# Fitting a helical minibinder to a bAvd family protein

How does a small protein cover a surface where oily and charged groups sit side by side? The target, a diversity-generating retroelement protein of the bAvd family from Bacteroidota, presents helices bearing aromatic, aliphatic and basic side chains next to an acidic loop.

Target sequence: MRDFRKYDVYHDAIEFAISIYKTTGSFPDAEKFNLVSQLQRAAVSISANVAEGAGRSTSKDFARFISQSLGSANECETLLVIASRLNLVADLELNHLIEDLQSIQKRLAGLRKTLLSSNTSNKYH

Starting binder, 84 residues: SDEEEDAGLSDEEKEARKAARVKARKDSVENGAKLASPVMLISSPGKQKRIREALKRLQAVDLADQKAFKARQNELLDIMAEDD

Computed backbone of the complex, before any changes:
């Protein structure tokens, strides 16, 4: 039985989503509300897709949900860059969020690679 | 605050901004419920109960009331962030 609770990336994605909520909770400008909503949704989806994929019966299905999780992580990075260009987040806080997000992206990519190569010899690529 | 952000706006502009805030807060509550699910999967039964109760309070809040909304959302987030 696969236990997704053992994946560090699942826990890291939860902590990242909480950080996004705390950061966006201080955004003051009503014109930015669509950005806040999109960022929060994308951040939550990172961990939600890991959990959803872990419930699937095959490694290939799990990998498909990890691909969706990666897509959500990439969306978060894009939205954070936009938020930075709009001066909604301080540079120091942005750098910490981006570092955490990039660590998550790397771990998701590694997990996906492992899941797709479970019955084949695949040293690289 | 809501009042500080709206200073100097016409009545029509204030109403439009109020509606946008309520919609954004509604989206945030829905996304928070989606986050609560995976958190509960790694939480003790006691923590799960606290998360469900905090989520119910957040879902019942007047979304136009900024202070109440932020208080209920922070309660949920703080519980979710606790070590289990």

All structures and binding outcomes here come from prediction, with no laboratory measurement behind them. Each round mutates the reference, the best binder so far, beginning with the starting design.

## Helix 2 against the target's helices

Round 1. Problem: Can a variant with arginine in place of Val39 out-bind the reference?

Solution: No, it is predicted to fall far short. Val39, on binder helix 2, rests against target Ile14, whereas the variant cannot be placed reliably. A long, charged side chain probably suits this oily spot poorly.

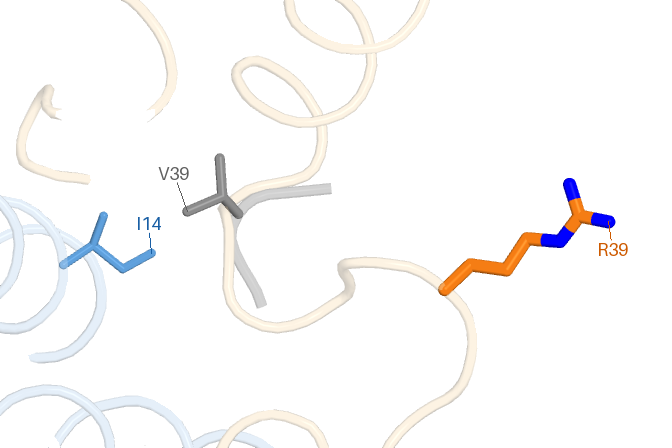
Arginine in place of Val39 near target Ile14, overlaid on the earlier design's pose, with the old side chain gray, the new one orange and target residues blue. These views use one predicted model apiece and draw its polar contacts as dashes; the text goes by what most predictions agree on, which may be fewer bonds.

Round 2. Problem: Does leucine in place of Gly32 bring about stronger binding?

Solution: Yes, much stronger binding is predicted, and this becomes the reference. Leucine keeps glycine's backbone hydrogen bond to target Tyr21 and adds packing against that residue, plausibly filling empty space. Binder Pro38 and Ile42 also reach target Ile14, although binder Asp27 loses its hydrogen bond to target Ser37.

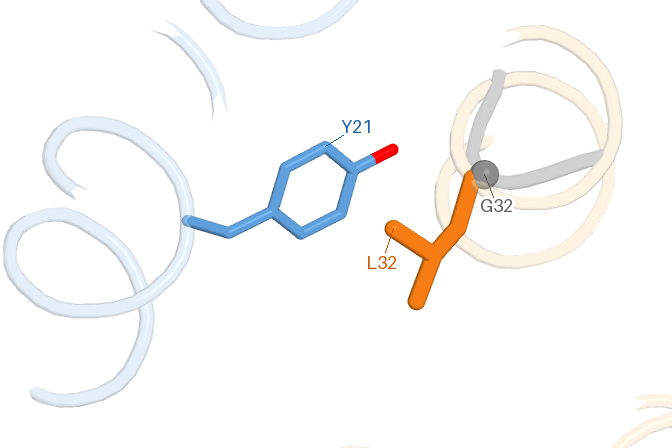
Leucine in place of Gly32, with target Tyr21.

## The target's loop and nearby helical sites

Round 3. Problem: How would you categorise proline in place of Glu5 together with alanine in place of Ser28?

Solution: Affinity-reducing, by prediction. In helix 1, proline gives up Glu5's contact with target Pro28 and its hydrogen bond to the backbone of target Asp29. Alanine keeps the backbone bond to target Tyr21 but loses serine's bond to target Gln40. Either loss could be responsible.

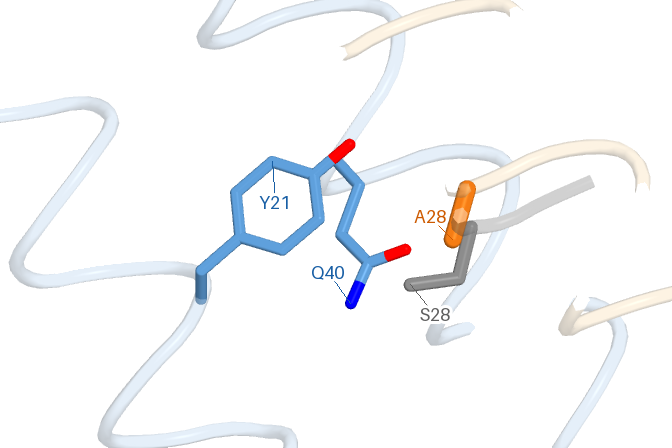
Alanine in place of Ser28, with target Tyr21 and Gln40.

Round 4. Problem: Are leucine in place of Ala20 and arginine in place of Val39 tolerated without loss of affinity?

Solution: No, predicted affinity drops. Leucine meets target Phe33, as alanine does. Arginine only grazes target Ile14 and Glu15, while binder Pro38 loses its backbone bond to target Tyr10. Round 1 makes arginine the likelier cause, though the pair is not separated here.

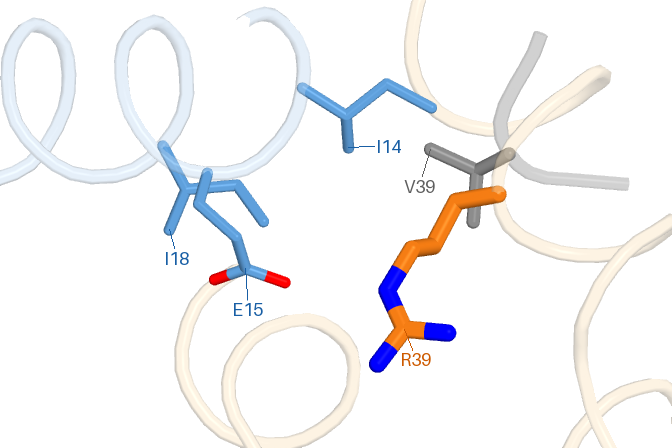
Arginine in place of Val39, with target Ile14, Glu15 and Ile18.

Round 5. Problem: Can a variant with phenylalanine in place of Arg21 out-bind the reference?

Solution: No, it falls short in the prediction. The ring retains arginine's contact with target Phe33 and adds target Ala30. However, binder Ala20 leaves Phe33, and binder Pro38 and Ile42 leave target Ile14, suggesting that the ring shifts helix 2.

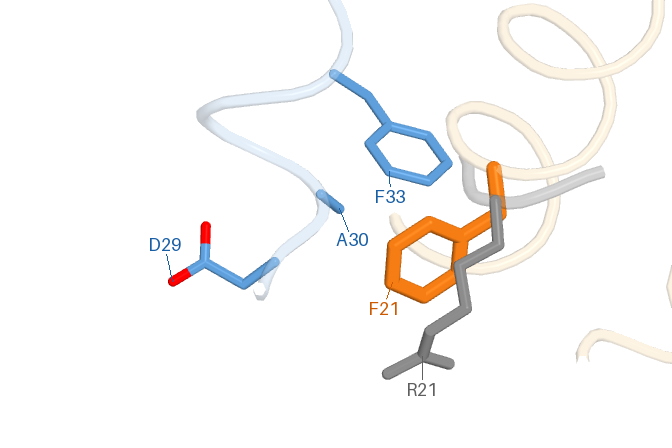
Phenylalanine in place of Arg21, with target Asp29, Ala30 and Phe33.

Round 6. Problem: Do glutamate in place of Ala7 and isoleucine in place of Ala20 bring about stronger binding?

Solution: Yes, stronger binding is predicted, and both enter the reference. Binder position 7, in a loop, has no lasting target contact either way. Isoleucine extends alanine's contact with target Phe33 to target Ala30, and binder Lys23 also reaches Phe33. Better nonpolar coverage is plausible, but neither mutation can take sole credit.

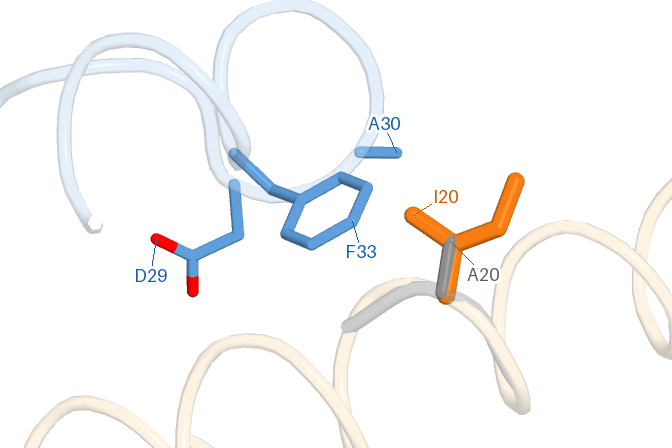
Isoleucine in place of Ala20, with target Asp29, Ala30 and Phe33.

## Helix 4 and the length of helix 2

Round 7. Problem: How would you categorise leucine in place of Met80?

Solution: Affinity-reducing, as modelled. Both side chains merely brush target Ile18 from helix 4, so the local contact explains little. Farther away, binder Pro38, Leu41 and Ile42 lose contact with target Ile14, Phe4 and Arg5, respectively.

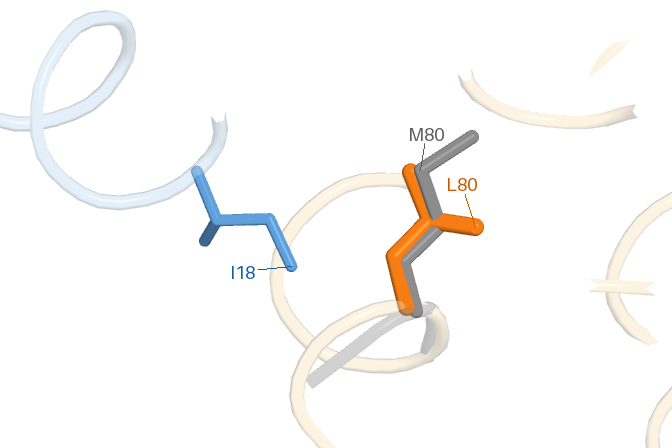
Leucine in place of Met80, with target Ile18.

Round 8. Problem: Are glutamate in place of Arg17 and lysine in place of Leu41 tolerated without loss of affinity?

Solution: No, the predicted loss is large. Reversing Arg17's charge removes its salt bridge to target Glu31 and its contact with target Ala30. Lysine trades Leu41's packing against target Phe4 for a backbone hydrogen bond to target Arg5. Each puts a charge near a like charge, so both may contribute.

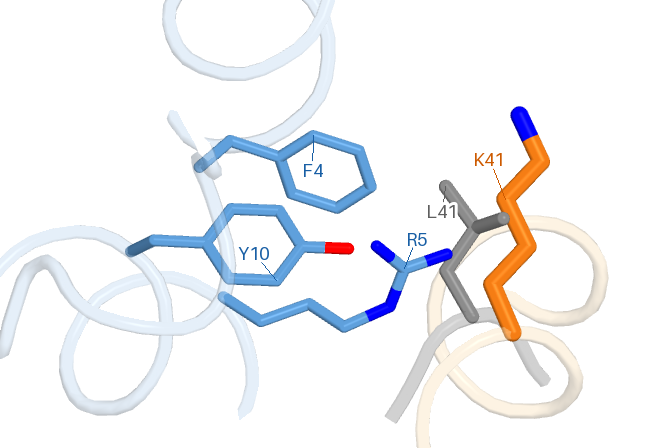
Lysine in place of Leu41, with target Phe4, Arg5 and Tyr10.

Round 9. Problem: Can a variant with phenylalanine in place of Leu77 out-bind the reference?

Solution: No, its predicted binding is far weaker. Leu77 leans on target Tyr21 from helix 4, and the variant yields no trustworthy arrangement of the complex. The larger, rigid ring may not fit.

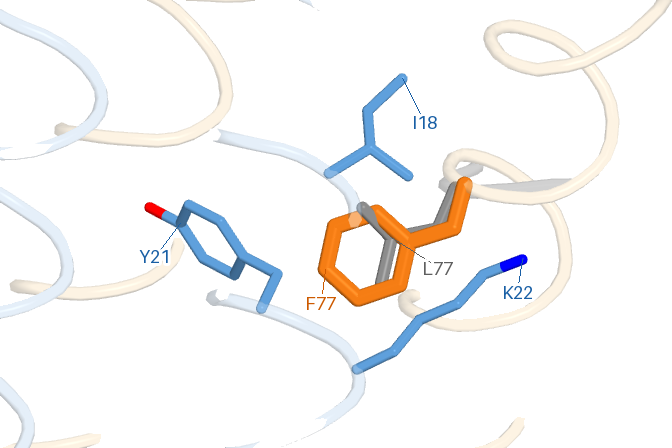
Phenylalanine in place of Leu77, with target Ile18, Tyr21 and Lys22.

Round 10. Problem: Does alanine in place of Leu32 bring about stronger binding?

Solution: No, computed binding weakens greatly. Alanine keeps both the backbone bond and a contact with target Tyr21, while binder Pro38 leaves target Ile14. Since glycine also fares much worse than leucine, the amount of surface buried here probably matters.

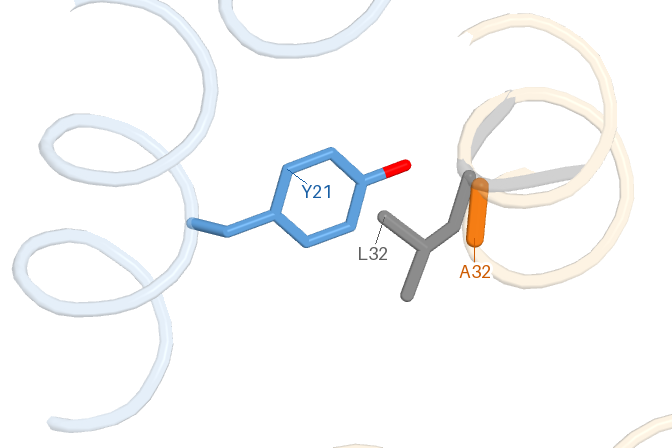
Alanine in place of Leu32, with target Tyr21.

Round 11. Problem: How would you categorise glutamine in place of Arg25?

Solution: Strongly affinity-reducing, by prediction. Arg25 forms a salt bridge with target Asp29, whereas neutral glutamine holds no persistent contact. Binder Ile20 and Lys23 also leave target Ala30 and Phe33. Despite new contacts elsewhere, the acidic loop seems to need a positive partner.

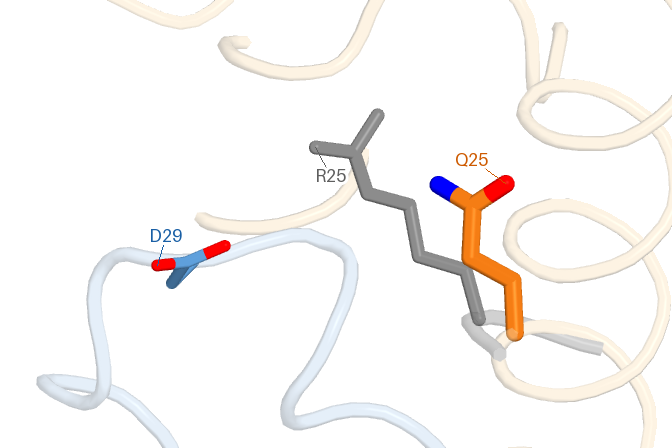
Glutamine in place of Arg25, with target Asp29.

## Helix 2 beside the target's Arg41 and Tyr10

Round 12. Problem: Is aspartate in place of Asn31 tolerated without loss of affinity?

Solution: No, predicted affinity falls sharply. Aspartate keeps asparagine's contact with target Arg41 and adds a salt bridge to it. Yet binder Arg17 loses its bridge to target Glu31, and binder Glu5 approaches the like-charged target Asp29. The local gain may come at the loop's expense.

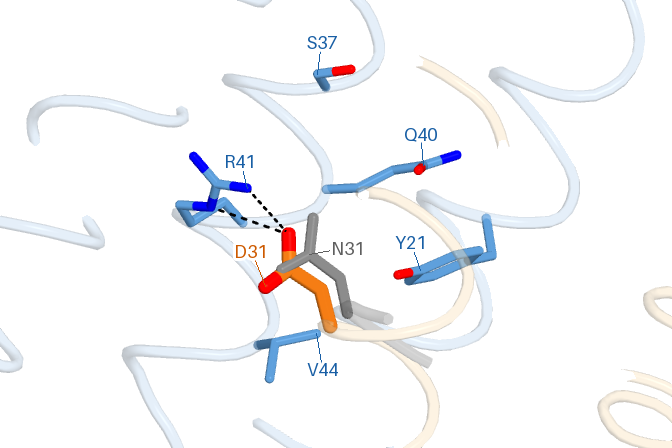
Aspartate in place of Asn31, with target Gln40, Arg41 and Val44.

Round 13. Problem: Can a variant with tyrosine in place of Pro38 and valine in place of Gln73 out-bind the reference?

Solution: No, the prediction is roughly a tie, so the reference stays. Tyrosine keeps proline's backbone bond and packing with target Tyr10, exchanging target Ile14 for Ala48 and Ala51. Valine, in helix 4, drops Gln73's contact with target Tyr21. A gain and a loss may cancel, or both mutations may be neutral.

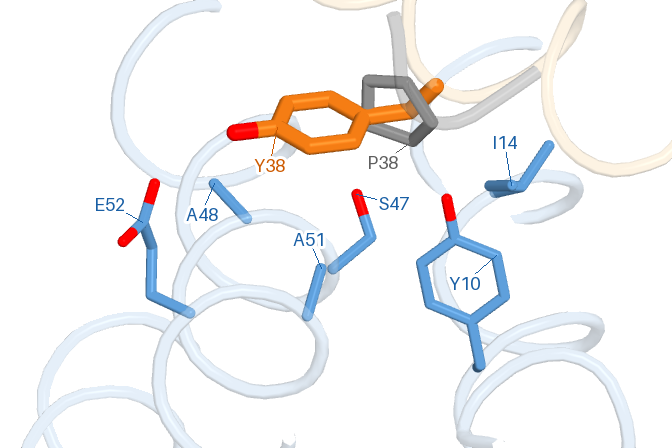
Tyrosine in place of Pro38, with target Tyr10, Ile14, Ala48 and Ala51.

Round 14. Problem: Does valine in place of Asn31 bring about stronger binding?

Solution: No, modelled binding is much weaker. Valine touches target Gln40 and Val44 as well as Arg41, while binder Pro38 leaves target Ile14. The wider contact does not explain the drop; perhaps this partly polar site prefers a neutral amide.

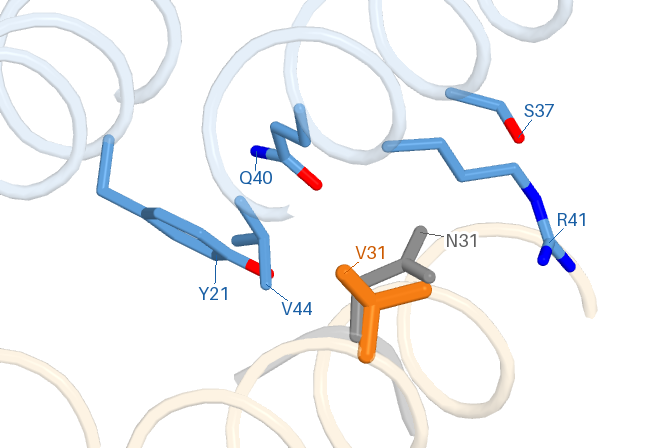
Valine in place of Asn31, with target Gln40, Arg41 and Val44.

Round 15. Problem: How would you categorise leucine in place of Pro38?

Solution: Affinity-enhancing in the prediction, and it joins the reference. The backbone bond to target Tyr10 remains, while packing moves from target Tyr10 and Ile14 to Ser47 and Ala48. Binder Lys34 and Met80 also engage target Val44 and Ile18. The tyrosine variant shares these two gains, so leucine's own fit, or keeping Gln73, may make the difference.

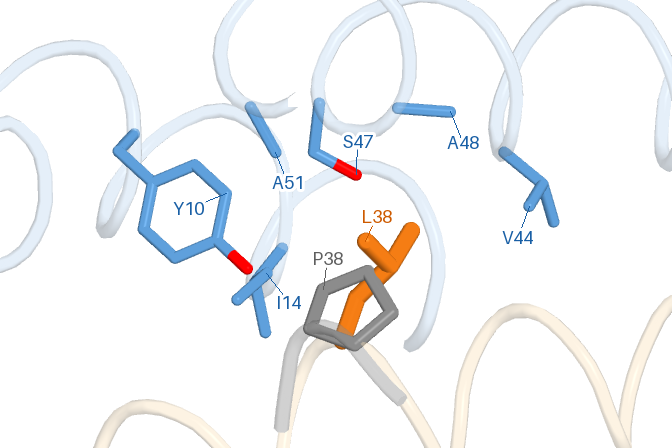
Leucine in place of Pro38, with target Tyr10, Ile14, Ser47 and Ala48.

Round 16. Problem: Are isoleucine in place of Ala24 and leucine in place of Asn31 tolerated without loss of affinity?

Solution: No, predicted affinity declines. Isoleucine meets target Phe33 just as alanine does. Leucine, like valine, spreads from target Arg41 to Gln40 and Val44, while binder Ile42 and Gln73 leave target Ile14 and Tyr21. Earlier rounds cast suspicion on losing Asn31, without clearing the other mutation.

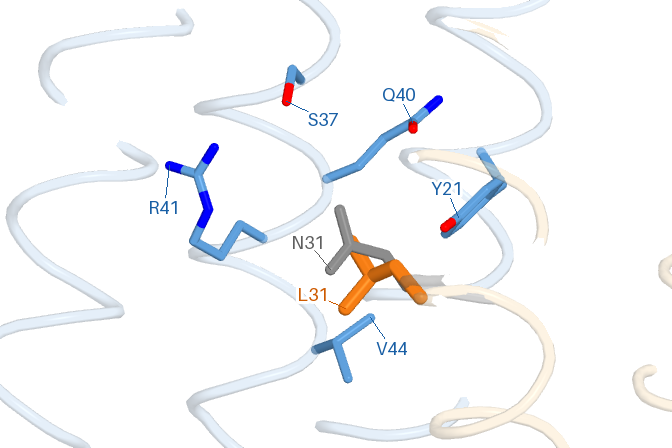
Leucine in place of Asn31, with target Gln40, Arg41 and Val44.

## What this target wants

The best design comes from round 15 and carries Glu7, Ile20, Leu32 and Leu38. It is predicted to bind far better than the start, with a confidently modelled interface.

Final sequence: SDEEEDEGLSDEEKEARKAIRVKARKDSVENLAKLASLVMLISSPGKQKRIREALKRLQAVDLADQKAFKARQNELLDIMAEDD

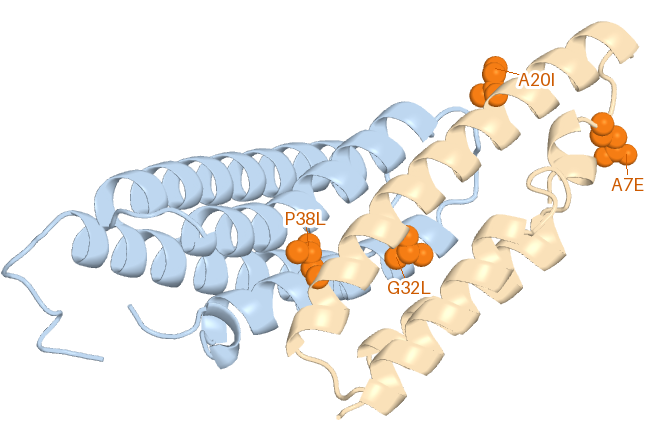
The final complex, with the target pale blue, the binder pale orange and side chains that differ from the start as orange spheres.

The predictions favor aliphatic side chains along binder helix 2: Leu32 against target Tyr21, Leu38 against target Ser47 and Ala48, and Val39 against target Ile14. Binder Leu35, Leu41 and Ile42 continue this strip, and Ile20, tested only alongside Glu7, covers target Phe33. From helix 4, Leu77 and Met80 are best kept against target Tyr21 and Ile18.

At the polar edges, the predictions favor positive charge facing the acidic loop: binder Arg25 and probably Arg17, though only Arg17 shows a salt bridge in the final model. They also favor neutral, polar Asn31 beside target Arg41 and, less certainly, Ser28 beside target Gln40.

They discourage arginine at binder position 39, small residues at 32, phenylalanine at 21 or 77, and acidic or aliphatic replacements at 31. An added local contact is not enough, since several variants gain one while losing contacts elsewhere and are predicted to bind less well.